Engineer: How does a small helical binder grip a protein surface where greasy side chains lie among charged and polar ones? It has to cover the former without stranding the latter. Our target is a putative bacterial quinol monooxygenase, and the sequence may be just one domain of it.

Target: MAELEIDPARLESYKAAVKEEMETSVRVEPGVLAIYAVAEKHNPSKLRFFEMYADEAAYTAHIESAHFKKYVTTTQIMITSRRLIDTVPVQLSAKRK

Starting 64-residue minibinder: SERERYVKEALELYEEAKSSPKGVSATEKELRESIDVIFKELPNVSLAEFLRFVRNFLSMMQIN

Analyst: All structures and outcomes here come from computation, not experiment. The starting design has no reliable placement on the target. Each step alters the parent, meaning the best design so far.

Engineer: Is E41R/L42Q/F53L neutral for binding?

Analyst: No, it is predicted to be detrimental. It reverses a charge in the binder's second helix, makes the following loop more polar and removes a ring from the third helix. Neither design docks convincingly, so contacts cannot explain the drop.

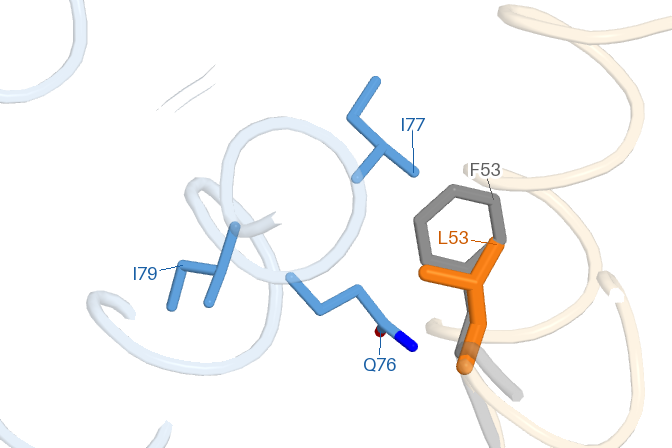
F53L near target Gln76, Ile77 and Ile79, with the old side chain gray, the new one orange and target residues blue. Dashes in these pictures mark polar contacts in a single prediction; the text goes by what most predictions agree on, which may be fewer bonds.

Engineer: Does M60N/M61H retain, exceed or fall short of the parent's binding?

Analyst: It falls short in the prediction. Two third-helix methionines turn polar, perhaps costing useful greasy surface, but the placement remains uncertain.

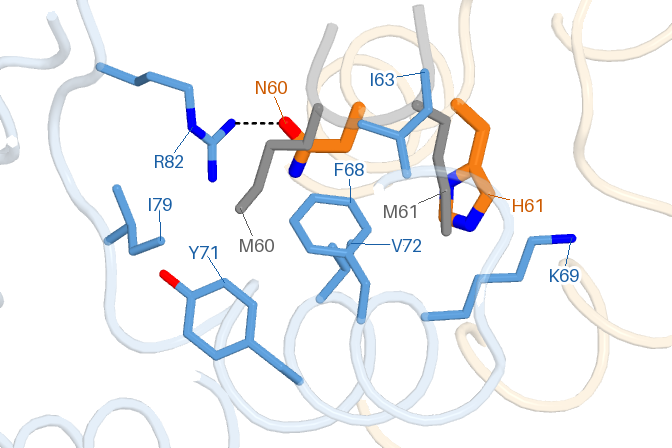
M60N/M61H near target Phe68, Tyr71, Val72 and Ile79.

Engineer: Does binding go down after V37A/F57S/Q62D?

Analyst: Predicted binding does. Both helices lose hydrophobic bulk and the tail gains a charge, again without a trustworthy pose.

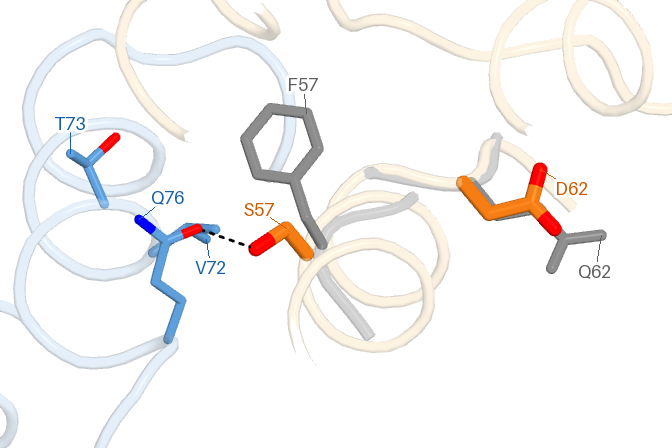
F57S/Q62D with target Val72, Thr73 and Gln76.

Engineer: Is F57R/Q62Y neutral?

Analyst: No, the modelled effect is unfavorable. An aromatic ring leaves the third helix and another appears in the tail, with no clear interface resulting.

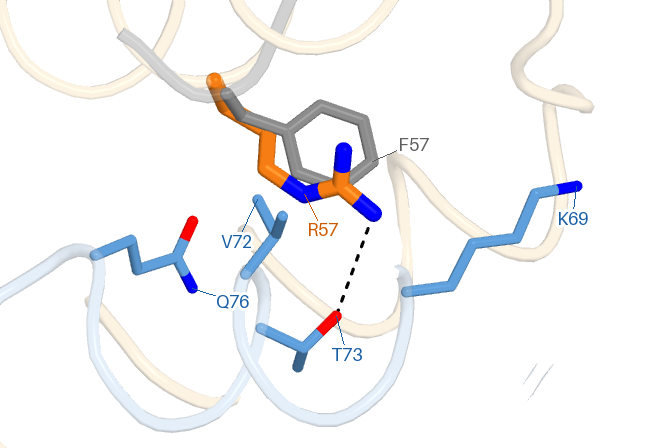
F57R near target Lys69, Val72, Thr73 and Gln76.

Engineer: How does S34F/R52K/M61E compare with the parent?

Analyst: It is expected to fall short. The second helix gains a ring, while the third swaps one positive residue for another and turns a methionine acidic. The docking is too doubtful to assign blame.

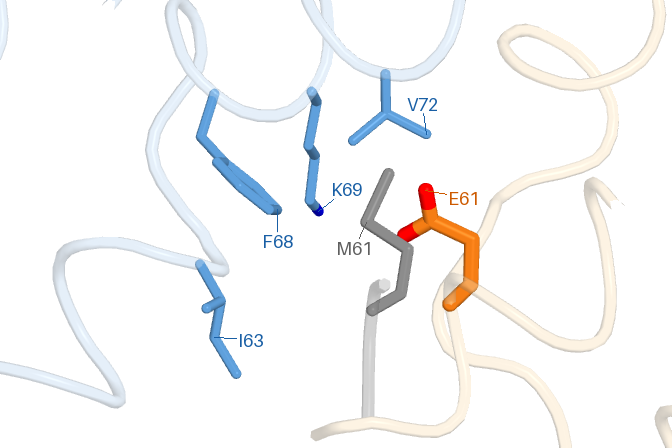
M61E near target Ile63, Phe68, Lys69 and Val72.

Engineer: Does S34R/F53M/F57E lower binding?

Analyst: Yes, by the prediction. Two charges arrive and two phenylalanines leave, and the binder still finds no settled position.

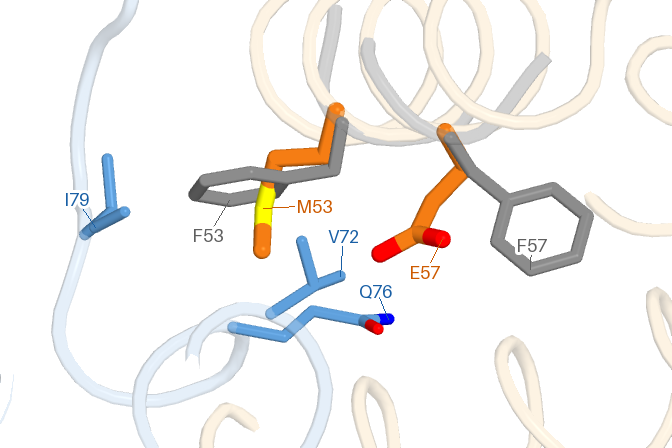
F53M/F57E near target Val72, Gln76 and Ile79, with the old binder laid onto the new pose.

Engineer: Is S25N/F53Y neutral?

Analyst: Yes, about neutral as computed. These are conservative changes, one in a loop and one in the third helix, and the pose stays unresolved. The parent stands.

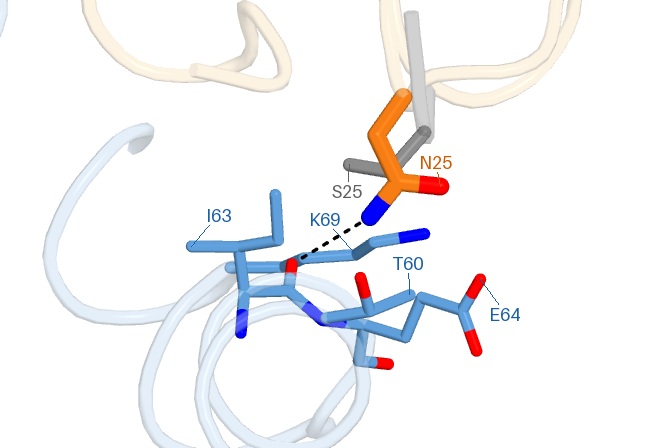
S25N near target Thr60, Ile63, Glu64 and Lys69.

Engineer: Where does E30Q/I38K/R52Q stand?

Analyst: Below the parent in predicted binding. Two charges are neutralized and a second-helix isoleucine becomes charged, with no dependable contacts to interpret. We still have the starting design.

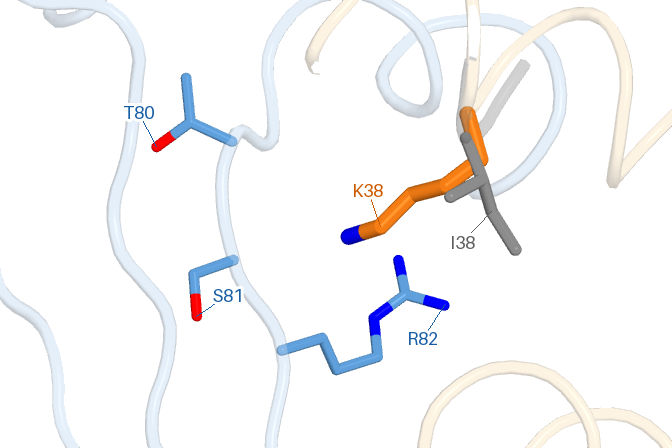
I38K near target Thr80, Ser81 and Arg82, with the old binder laid onto the new pose.

Engineer: Does binding drop with I63Y?

Analyst: No, it is predicted to rise, and a credible pose appears. In the binder's tail, Tyr63 lies against the target's helical Thr60, Ile63 and Glu64, and hydrogen-bonds to that glutamate. Tyrosine probably suits this mixed patch because it offers both a ring and a hydroxyl. This becomes the parent.

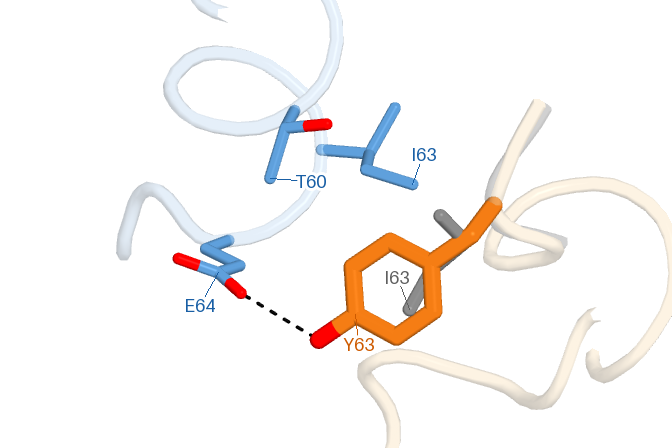
I63Y with target Thr60, Ile63 and Glu64.

Engineer: Is A26L/I38P neutral?

Analyst: No, it is detrimental in the model, and the pose becomes unreliable. The binder's loop residue Ala26 only grazes target Lys69, while its Ile38 rests on target Gln76. Proline may distort the second helix, though the leucine could also contribute.

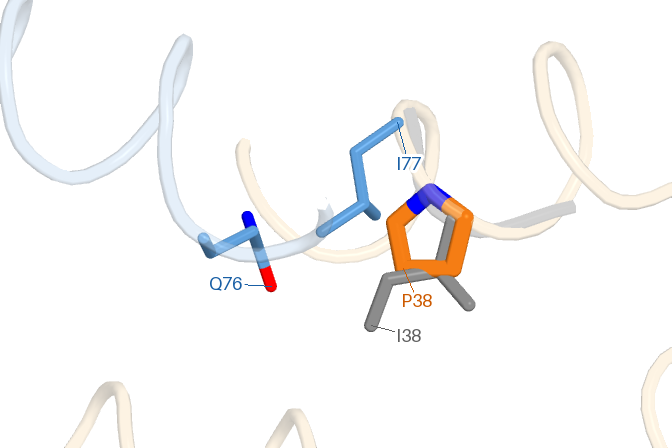
I38P near target Gln76 and Ile77.

Engineer: Does R52L/F53Y/S59W match the parent?

Analyst: It exceeds it in predicted binding and is carried forward. Binder Ser59 hydrogen-bonds to target Arg82, whereas Trp59 spreads over Leu4, Arg82, Arg83 and Leu84 on the target's strands. Leu52 gives up the arginine's bond to the backbone of target Thr80, and Tyr53 stays against target Gln76 and Ile77. Binder Asn56 gains a hold on Gln76, while some other contacts lapse. The broad indole plausibly helps, but no change is isolated.

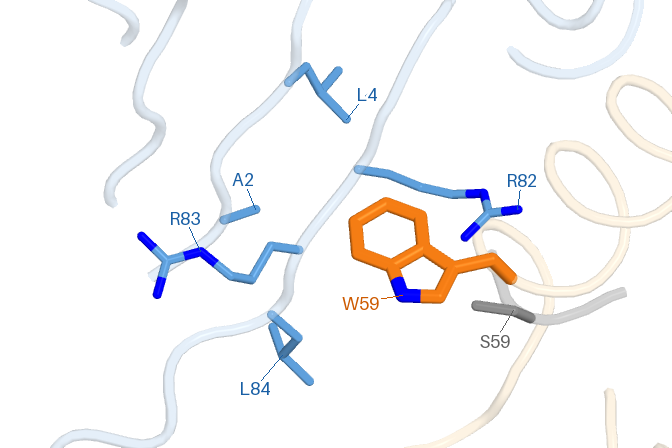
S59W with target Leu4, Arg82, Arg83 and Leu84.

Engineer: Does R55F/M61L weaken binding?

Analyst: Yes, the predicted loss is large, and the docking turns uncertain. In the parent's third helix, Arg55 just brushes target Arg82, and Met61 sits on target Lys69 and Val72. Those contacts don't explain so steep a fall.

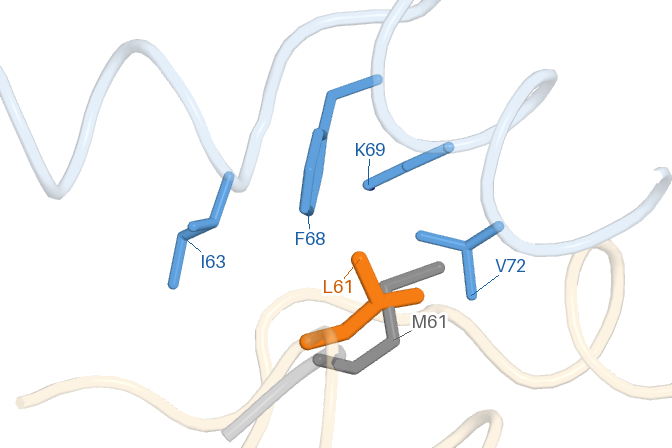
M61L near target Ile63, Phe68, Lys69 and Val72.

Engineer: Is E30R/F57P neutral?

Analyst: No, it is predicted to be very harmful, leaving no reliable pose. Binder Glu30 forms a salt bridge with target Lys69, which arginine would likely repel. Binder Phe57 covers target Val72 and Thr73, and proline both removes that ring and may kink the helix.

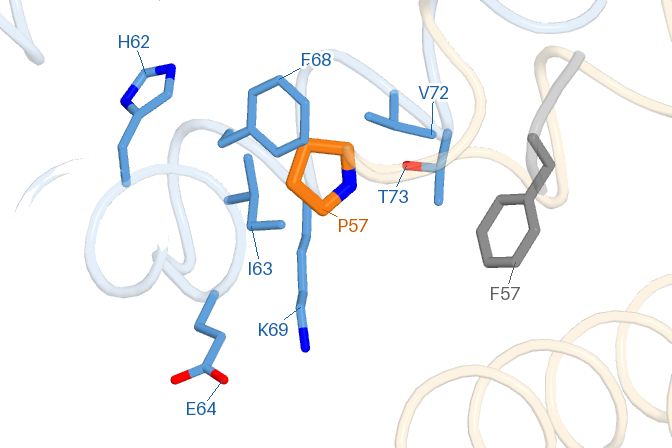
E30R/F57P is represented here by F57P near target Val72 and Thr73, with the variant laid onto the earlier design's pose.

Engineer: How does E30K/F57Y compare?

Analyst: It falls far short in the prediction. Binder Lys30 loses the salt bridge and makes no lasting contact. Tyr57 keeps target Val72 but trades Thr73 for Gln76, and binder Ser25 loses its bond to the backbone of target Ile63. Charge reversal is a likely culprit again, though position 57 changes both times.

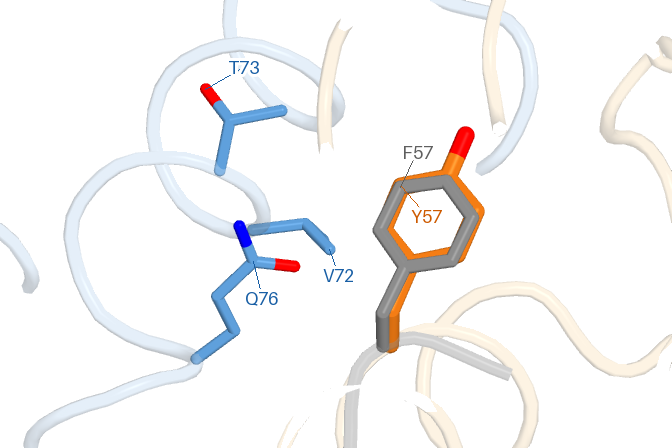
F57Y with target Val72, Thr73 and Gln76.

Engineer: Does binding fall after L52Y/Y53F?

Analyst: No, it is expected to stay about level, so the parent remains. Where binder Leu52 skims the target, Tyr52 lies on Thr80 and hydrogen-bonds to its backbone. Phe53 keeps target Ile77 but loses Gln76. Gain and loss may cancel.

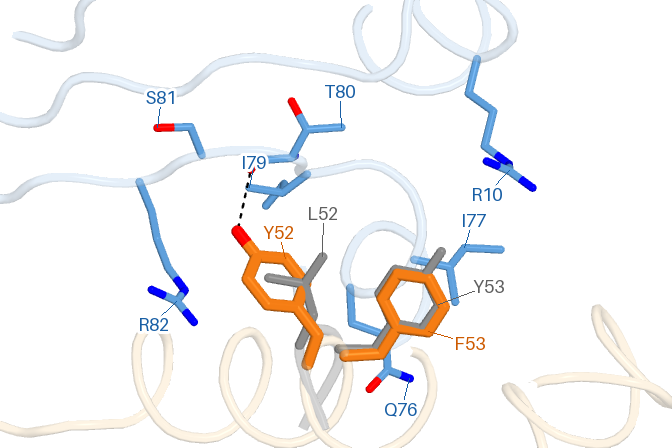
L52Y/Y53F with target Gln76, Ile77, Ile79 and Thr80.

Engineer: Is A48E/M61L neutral?

Analyst: No, it is predicted to be beneficial, and both changes stay. Binder position 48, in the third helix, makes no steady contact either way. Leu61 keeps the methionine's contacts with target Lys69 and Val72 and adds Phe68, so a branched side chain may fit this hydrophobic patch better. That casts suspicion on R55F for the earlier loss, although M61L is never tested alone.

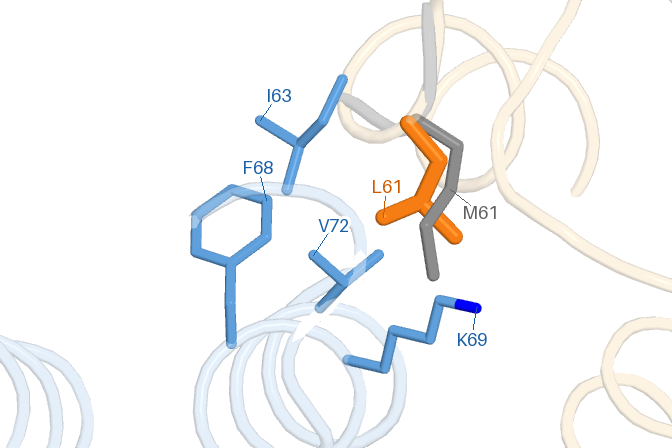
M61L with target Ile63, Phe68, Lys69 and Val72.

Engineer: Does S34D/F57L keep up with the new parent?

Analyst: It falls far short in modelled binding. Binder Asp34 keeps the backbone bond to target Gln76 and even adds a hydrogen bond to Thr73. But Leu57 loses the phenylalanine's contact with target Val72, and binder Tyr53 and Asn56 stop packing against Gln76. An extra hydrogen bond apparently cannot repay the lost packing, and placing a charge there may carry its own cost.

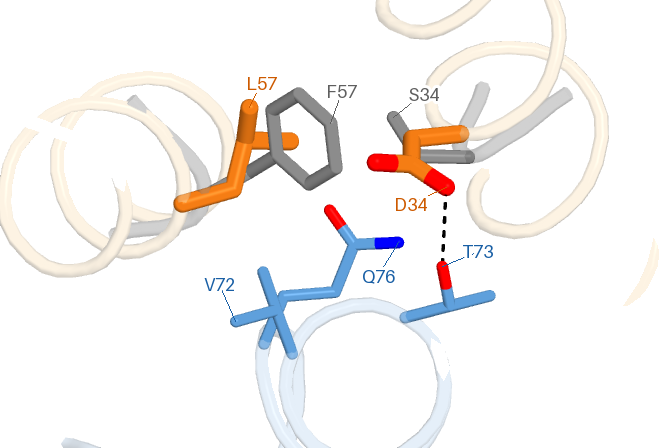
S34D/F57L with target Val72, Thr73 and Gln76.

Engineer: Does I38F/L42Q/L52D reduce binding?

Analyst: Yes, sharply in the prediction, and no convincing pose survives. The parent's Ile38 rests on target Gln76, its Leu42 on Ile77, and its Leu52 lies lightly by Ile79, Thr80 and Arg82. Crowding by the ring or added polarity beside the isoleucines could be responsible.

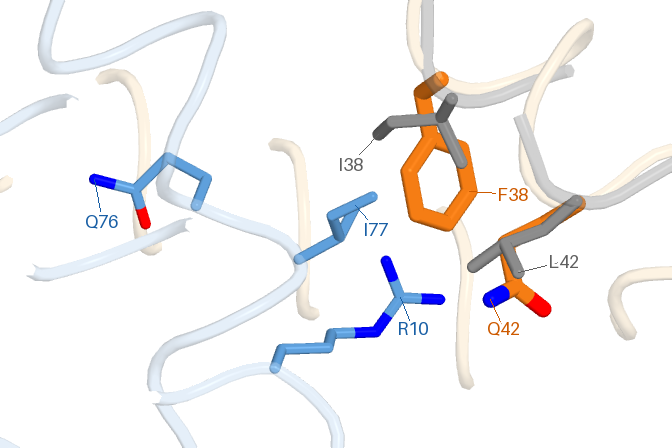
I38F/L42Q near target Arg10, Gln76 and Ile77.

Engineer: Is L42A/Y53A neutral?

Analyst: No, the computed effect is beneficial, and it becomes the parent. Binder Ala42 and Glu41 no longer reach target Ile77, yet Ala53 still meets Gln76 and Ile77, and Leu52 now settles onto target Thr80. Less bulk may let the third helix seat better, but the contacts alone don't establish that.

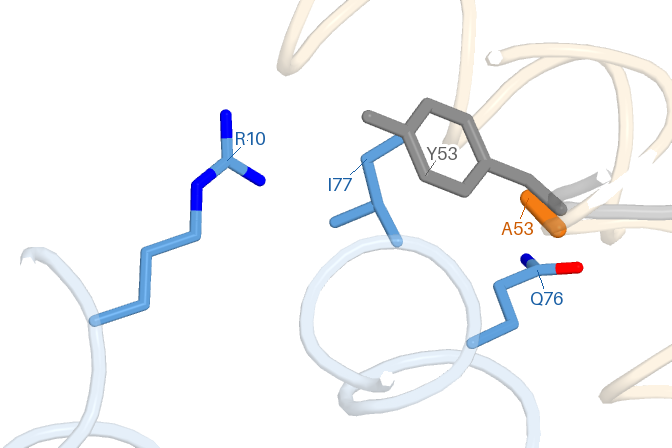
Y53A with target Arg10, Gln76 and Ile77.

Engineer: Which design is best overall?

Analyst: That one, carrying L42A/A48E/R52L/F53A/S59W/M61L/I63Y relative to the start. Its predicted binding is far better, and its modelled interface is confident.

Final design: SERERYVKEALELYEEAKSSPKGVSATEKELRESIDVIFKEAPNVSLEEFLLAVRNFLWMLQYN

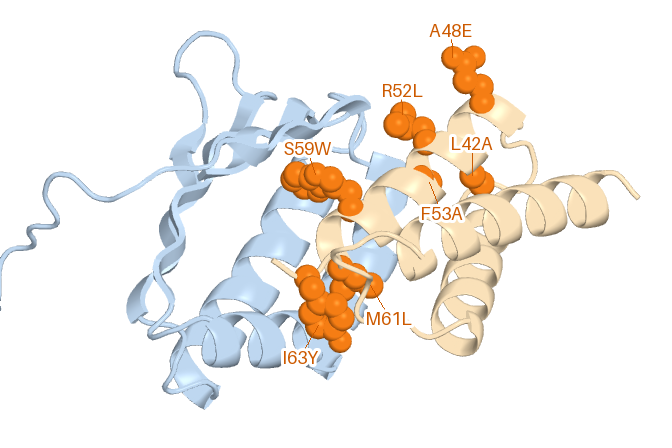
The final complex, with the target pale blue, the binder pale orange and side chains that differ from the start as orange spheres.

Engineer: So what does this target want from a binder?

Analyst: The predictions favor a hydrophobic helix face with aromatic anchors. Binder Tyr63, the only change tested alone, pairs packing with a hydrogen bond to target Glu64. Trp59 covers the strand patch around target Leu4 and Leu84. Between these patches, binder Phe57, Met60 and Leu61 gather around target Val72, while binder Val37 and Ile38 meet target Thr73 and Gln76.

Polar partners complete the fit: an acidic Glu30 facing target Lys69, Ser25 bonding to the backbone of target Ile63, and Asn56 bonding to target Arg82 and the backbone of Gln76 and Ile79. Alanines at binder positions 42 and 53 are favored as a pair.

The predictions argue against a positive charge at binder position 30, prolines in the contacting helices, and replacing Phe57, Ile38 or Arg55, though each warning comes from combined changes.